User: What is the target, and where does the binder sit?

Expert: The target is maspardin from a flowering plant, possibly a single domain of it. The site comprises an exposed strand, the adjoining sheet and a nearby helix. All structures and binding outcomes here come from computation, not experiment.

User: The target sequence is: MKGVGGGAASPGDYVYFKSVVPLHKISIGSKLWRYYDFGPKVVPPLVCIPGIAGTADVYYKQIMSLCMKGYRVISIDVPQVWNHHEWIHSFEKFLDSMNIHHVHIYGTSLGGFLAQIFAEHRPRRVKSLVLSNTFLETHKFAAAMPWSPVNPRWSP

The starting minibinder, of 65 residues, is: MKKKRYRYTIVVKNKKGEKKELYAEVEGDEDHQIVIDFAKAMLDDPDVEEVELIFEDEEEVEEEE

Structure prediction before any mutation:
């Protein structure tokens, strides 16, 4: 699948997205977080978590479309984590550092699994959850998952 | 005291006729609009032909302190 070209203002225009939405970087504890944070600075935001081959960029359509509908959209690169407890702790620290107490979460594949794990362990922080192409039995997947650093190329 | 969880399916059909289903859930009564708007936003994707939002069920869950 190739990127969408074309005129400005289209939610599907990746080139336009890259020209107007800055990528942020912040160090929190031992983790470097790269993320987009776009739209009105309201809470709770929608946080998008990419799948195994993806980065924060994969959600450019969601960022552009939902921000125009009045939502704050944050899309992250998943930081280096070695197990699900480290993921939960690291993500919670990220949210706390940004003064975000509650979230809506969208996740695909691995991102959906990470979203479910956070929601299971921090239910009071999660207002809604949207999942695509993900495992619903997280305990079995977590036990078998080879936790490894960050962002291998997405593969359907 | 009591907290409800609402479940939805979002069915997305692309212009090739392929369908994908997303699972969505909302805790409490105040946040249904994000699911509605998420489904509507799928239509802004030029590869998407139609989107259907289906309310599946609700369940009562205990809140944890």
């Amino acid at each position: 699948m190739k990127g969408v070209g074309g005129g400005a203002a289209s939610p599907g225009d990746y080139v336009y997205f890259k020209s107007v939405v800055p990528l942020h970087k912040i160090s929190i504890g031992s983790k470097l977080w790269r993320y987009y944070d776009f739209g009105p600075k309201v809470v709770p935001p929608l946080v998008c978590i990419p799948g195994i081959a993806g980065t924060a960029d994969v959600y450019y359509k969601q960022i552009m479309s939902l921000c125009m509908k009045g939502y704050r959209v944050i899309s992250i690169d998943v930081p280096q984590v070695w197990n699900h407890h480290e993921w939960i702790h690291s993500f919670e620290k990220f949210l706390d550092s940004m003064n975000i107490h509650h979230v809506h979460i969208y996740g695909t594949s691995l991102g959906g699994f990470l979203a479910q794990i956070f929601a299971e362990h921090r239910p009071r922080r999660v207002k809604s959850l949207v999942l695509s192409n993900t495992f619903l039995e997280t305990h079995k997947f977590a036990a078998a998952m080879p936790w490894s650093p960050v962002n291998p190329r997405w593969s359907p | 005291m009591k907290k409800k969880r609402y479940r939805y399916t979002i069915v997305v059909k692309n212009k090739k006729g392929e369908k994908k289903e997303l699972y969505a859930e909302v805790e409490g009564d105040e946040d249904h609009q994000i699911v509605i708007d998420f489904a509507k936003a799928m239509l802004d994707d030029p590869d998407v032909e139609e989107v259907e939002l289906i309310f599946e069920d609700e369940e009562e869950v205990e809140e944890e302190e």

How do they meet?

Expert: The binder's second strand pairs with the backbone of target Lys127, Leu129 and Leu131. Its helix covers target Leu46, Leu66 and Tyr71, and its aspartates form salt bridges with target Lys61, Lys69 and Lys127. Every swap is made in the best binder so far, called the reference.

User: The first trial is Ile34→Phe. What happens?

Expert: Ile34, in the helix, rests against target Leu46, Tyr71 and His104. Predicted affinity rises, and this becomes the reference. Phenylalanine keeps those neighbours and adds target Ser128, suggesting that its ring fills the largely hydrophobic patch more fully.

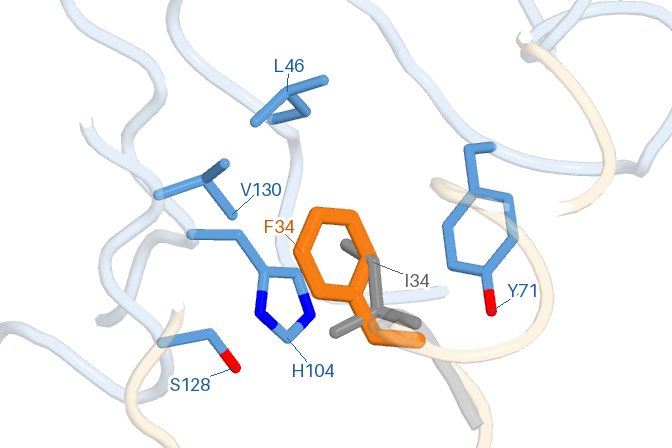
Ile34→Phe beside target Leu46, Tyr71, His104 and Ser128, with the old side chain gray, the new one orange and target residues blue. Only one of the repeated predictions is pictured each time, with dashes for its possible hydrogen bonds; a bond that most other predictions lack is treated as absent in the text.

User: What about Tyr23→Ile + Phe34→Tyr?

Expert: Tyr23 pairs with and leans on target Leu131, while Phe34 occupies the patch just described. Predicted affinity falls. Ile23 keeps only the backbone bond, and Tyr34 loses target Leu46 and Ser128. A hydroxyl may suit that patch poorly, though either swap could be responsible.

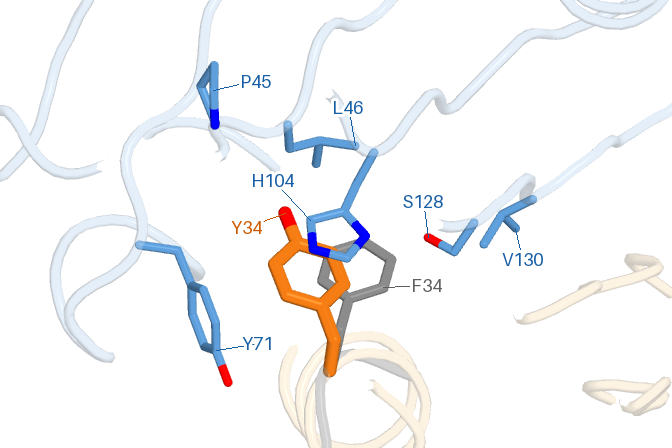
Phe34→Tyr near target Leu46, Tyr71 and His104.

User: And Glu25→Ile + Glu64→Leu?

Expert: Glu25 pairs with the backbone of target Leu129, and Glu64, in the tail, forms a salt bridge with target Arg124. The pair raises predicted affinity, so both carry forward. Ile25 adds side-chain contact with target Leu129, and Leu64 meets target Pro123. Isoleucine suits both strands and nonpolar neighbours, which may help, but its share is not isolated.

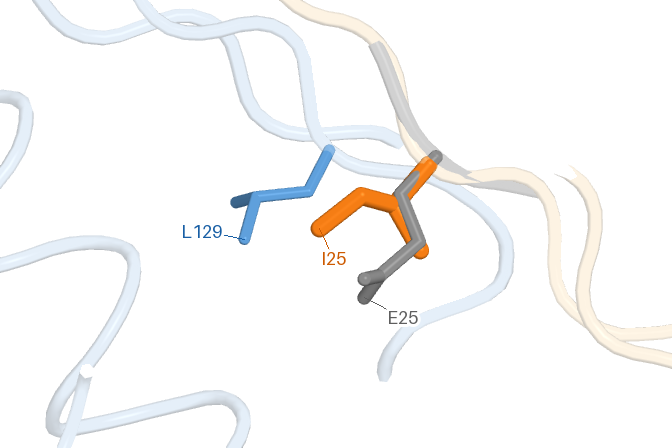
Glu25→Ile beside target Leu129.

User: How does Ala24→Gln + Asp31→Pro + Leu43→Ile + Asp45→Asn fare?

Expert: Ala24 grazes target Leu129 and Val130, loop residues Asp31 and Asp45 bridge to target Lys127 and Lys61 respectively, and Leu43 has no lasting partner. Predicted affinity falls sharply. The binder shifts, Gln24 presses on target Val130, and Asn45 hydrogen-bonds to target Lys61, while Pro31 and Ile43 make no stable contact. Losing both salt bridges plausibly contributes.

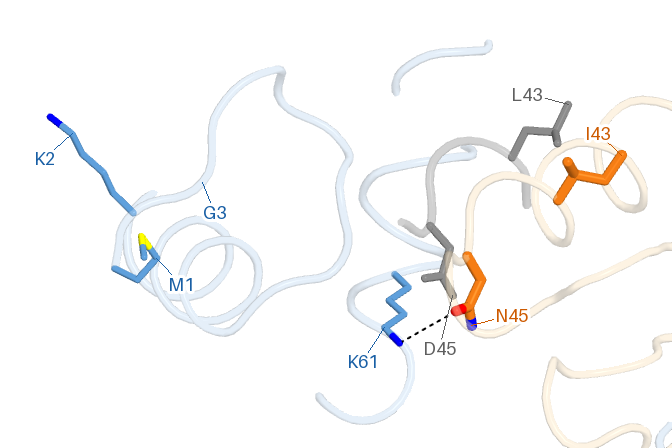
Asp45→Asn + Leu43→Ile with target Lys61 and the target's first residues.

User: What follows from Tyr23→Phe + Phe34→Leu + Lys40→Arg + Glu65→Gln?

Expert: Tyr23 touches target Leu136, Phe34 sits in its patch, and Lys40 and Glu65 skim target Lys69 and Arg124 respectively. Here predicted affinity falls. Arg40 stays marginal and Gln65 gains a backbone hydrogen bond to target Arg124, but Phe23 loses target Leu136 and Leu34 loses target Leu46. Thinner hydrophobic packing is a possible cause.

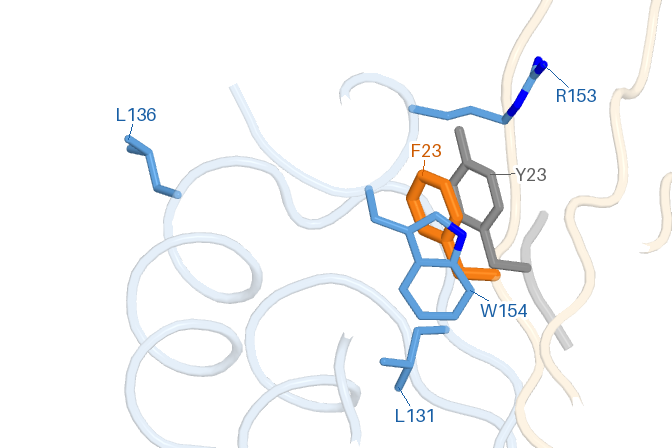
Tyr23→Phe near target Leu131 and Leu136.

User: What does Ala24→Thr do alone?

Expert: Ala24, on the pairing strand, only brushes target Leu129 and Val130. Predicted affinity falls, even though threonine makes fuller contact with target Val130. Together with the glutamine trial, this suggests that the spot disfavors larger, polar side chains.

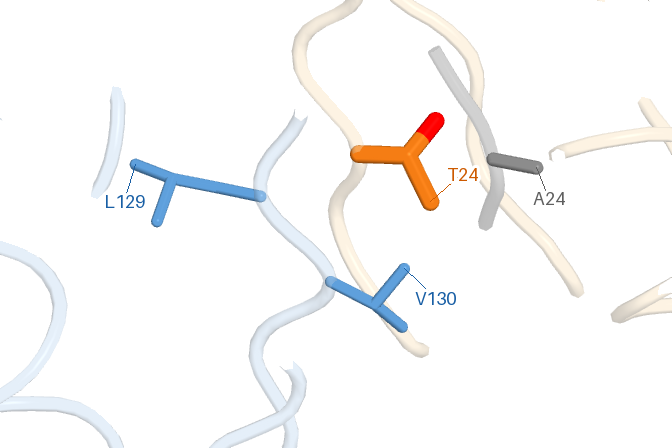
Ala24→Thr beside target Leu129 and Val130.

User: And Glu21→Leu + Asp45→Ser?

Expert: Glu21 lies at the fringe of target Leu131 and Ser132, and Asp45 bridges to target Lys61. Predicted affinity holds about level, and the reference stays. Leu21 remains peripheral, while the binder shifts so that its Ser45 and Met42 meet target Gln62, perhaps offsetting the lost bridge.

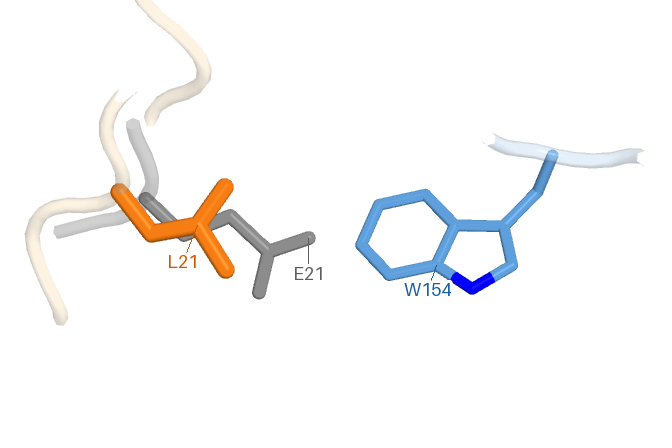
Glu21→Leu near target Trp154, with the old binder laid onto the new pose.

User: What about Asp31→Asn?

Expert: Asp31 touches target His104 and forms a salt bridge with target Lys127. There is little change in predicted affinity, so the swap is not kept. Asn31 retains only the histidine contact, implying that this bridge alone is dispensable.

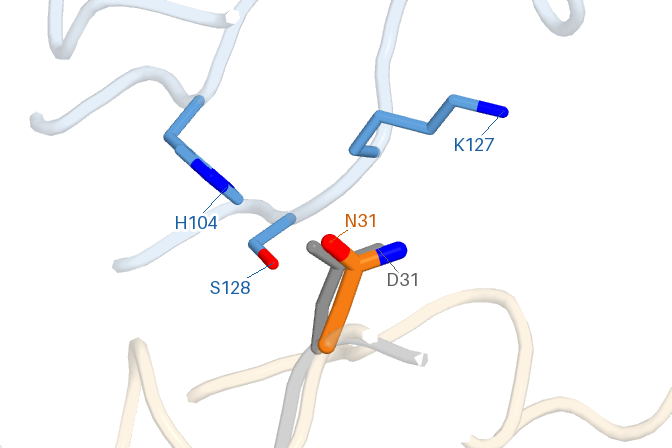
Asp31→Asn near target His104 and Lys127.

User: How about Lys4→Met + Lys20→Glu + Ala41→Ser + Asp44→Glu?

Expert: Lys4 has no regular partner, and Lys20 grazes target Ser132. In the helix, Ala41 and Asp44 both hydrogen-bond to target Ser65, and Asp44 bridges to target Lys69. A fall in predicted affinity follows. Met4 stays free and Glu20 bonds to target Ser132, but the binder shifts and those helix links disappear, which may explain the cost.

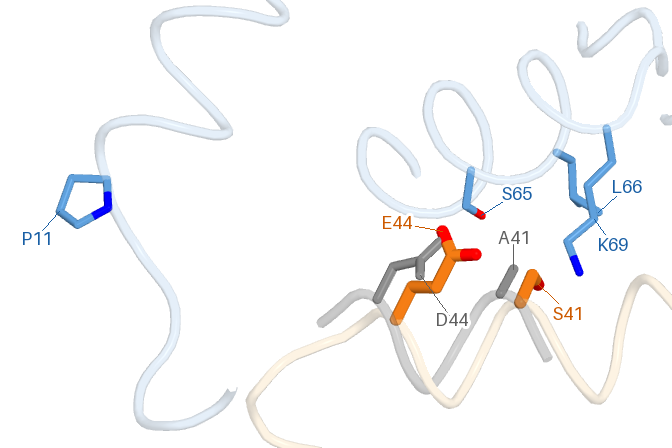
Asp44→Glu + Ala41→Ser beside target Ser65, Leu66 and Lys69.

User: And Tyr23→Ala + Glu65→Gln?

Expert: Tyr23 leans on target Leu136, and Glu65 just reaches target Arg124. Predicted affinity is essentially unchanged, leaving the reference in place. Gln65 hydrogen-bonds to target Arg124, and Ala23 still pairs with target Leu131, so the backbone there probably matters more than the ring.

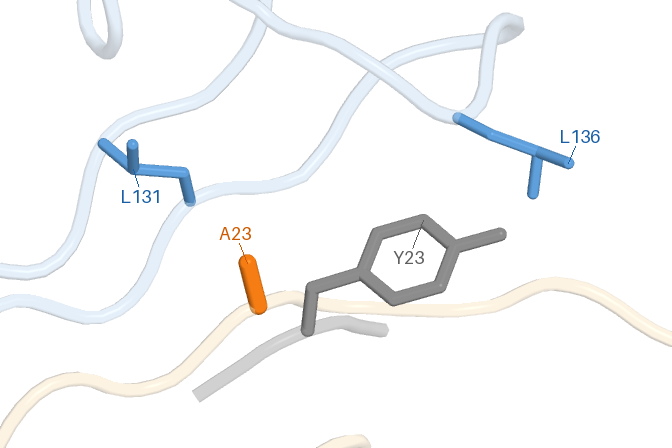
Tyr23→Ala near target Leu131 and Leu136.

User: What comes of Lys3→Trp + Asn14→Asp + Tyr23→Gln + Ala41→Ser?

Expert: Lys3 and Asn14, in the first strand, lack stable target contacts. Tyr23 touches target Leu136, and Ala41 lies against target Leu66 and Lys69. Predicted affinity rises, and all four swaps enter the reference. Trp3 meets target Pro123, while binder Met1 and Glu63 engage target Arg124. Asp14 stays free, Gln23 keeps the backbone pairing, and Ser41 preserves alanine's contacts. The new foothold around the proline may explain the gain, though no swap is isolated.

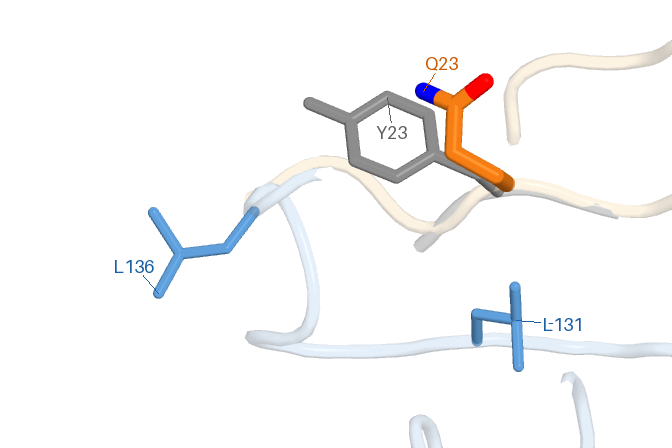
Tyr23→Gln near target Leu131 and Leu136.

User: What does Glu30→Arg do?

Expert: Glu30, in a loop, lightly contacts target Lys127. With this swap, predicted affinity falls. Arg30 finds no lasting partner, and a positive charge near that lysine is plausibly unfavorable.

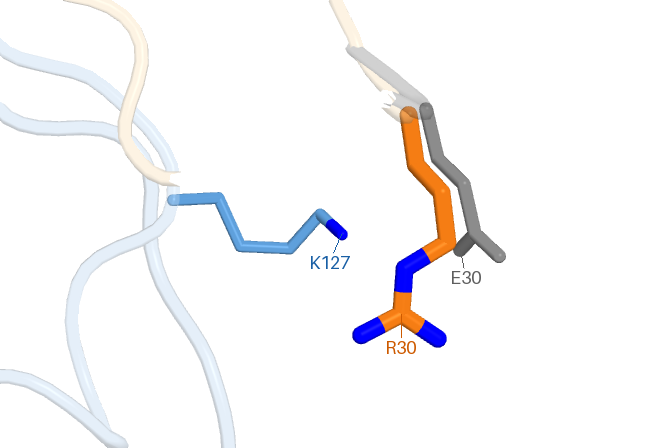
Glu30→Arg near target Lys127.

User: And Phe34→Trp + Ser41→Trp?

Expert: Phe34 contacts target Leu46, Tyr71, His104 and Ser128, and Ser41 sits by target Ser65, Leu66 and Lys69. Predicted affinity falls steeply. Trp34 hydrogen-bonds to target His104 and Trp41 reaches target Gln62, but binder Asp37 loses target Tyr71 and binder Leu22 loses target Tyr106. One or both bulky rings may keep their neighbours from settling.

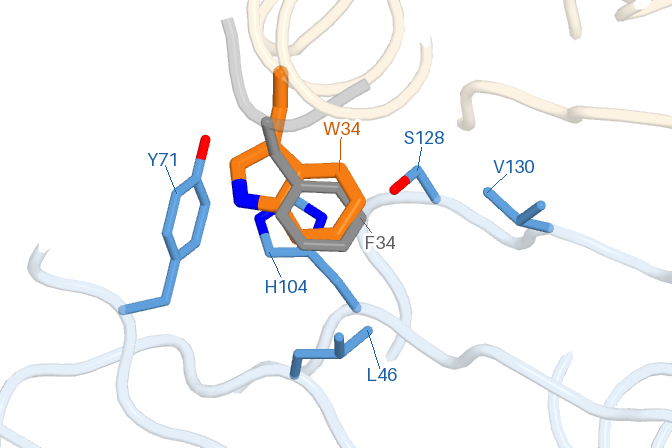
Phe34→Trp among target Leu46, Tyr71 and His104.

User: What about Asp47→Trp?

Expert: Loop residue Asp47 skims target Lys61. Predicted affinity scarcely moves, and the reference stands. Tryptophan only brushes target Ala9 and Lys61, probably too far out to matter.

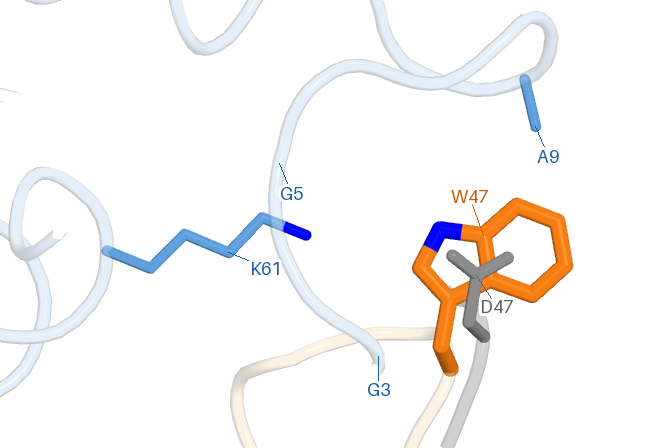
Asp47→Trp near target Ala9 and Lys61.

User: How does Glu27→Trp + Phe34→Val + Asp45→Gln + Pro46→Phe fare?

Expert: Glu27 pairs with target Lys127, Phe34 fills its patch, Asp45 bridges to target Lys61, and Pro46 has no firm contact. The fall in predicted affinity is large. The binder shifts, Trp27 spreads across target Ala119 and Val126 through Leu129, and Phe46 stays free. Val34 loses target Leu46 and Ser128, and Gln45 loses the bridge, losses that may outweigh the added surface.

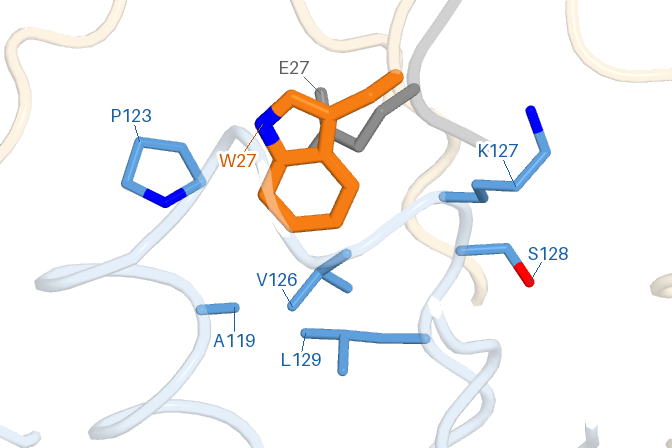
Glu27→Trp near target Ala119, Val126, Lys127 and Leu129.

User: And Trp3→Tyr + Phe34→Leu?

Expert: Trp3 rests on target Pro123, and Phe34 reaches from target Leu46 to Ser128. Predicted affinity falls. The smaller replacements lose all three of those partners, so reduced packing at either position could be responsible.

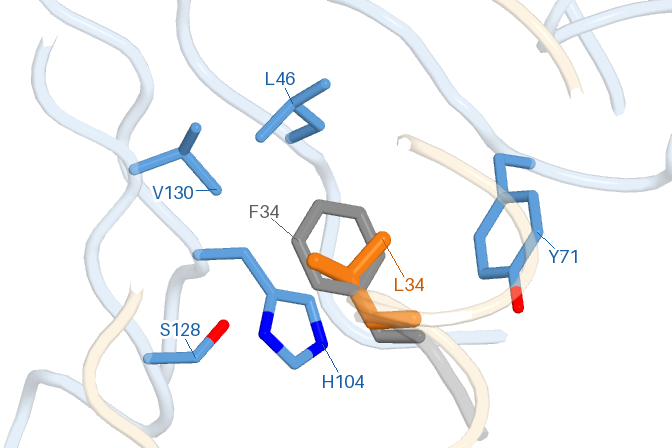
Phe34→Leu near target Leu46, Tyr71, His104 and Ser128.

User: Which design is best overall?

Expert: The reference carrying Lys3→Trp + Asn14→Asp + Tyr23→Gln + Glu25→Ile + Ile34→Phe + Ala41→Ser + Glu64→Leu. Its predicted affinity is far above the starting design's, and its interface is modelled with confidence.

Its sequence is: MKWKRYRYTIVVKDKKGEKKELQAIVEGDEDHQFVIDFAKSMLDDPDVEEVELIFEDEEEVEELE

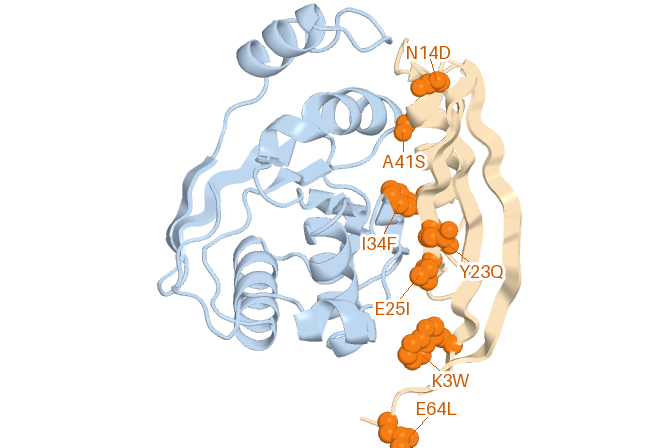
The final complex, with the target pale blue, the binder pale orange and side chains that differ from the start as orange spheres.

User: What does this target want from a binder?

Expert: The predictions favor a strand whose positions 23, 25 and 27 pair with target Leu131, Leu129 and Lys127. Binder position 23 appears tolerant, while position 24 does best as alanine. Beside the strand, binder Leu22, Phe34 and Phe38 cover the hydrophobic face around target Leu46, Tyr106 and Val130. Phe34 has the clearest support, and the other two are never varied. Ile25 against target Leu129 and Trp3 against target Pro123 also look useful, though each arrives with other swaps.

At the rim, the predictions favor acidic side chains near the target's lysines and a small residue at binder position 41, although the Asp31 salt bridge seems optional. They disfavor arginine at position 30, tryptophans at 34 and 41 together, and combinations that give up contact with target Leu46.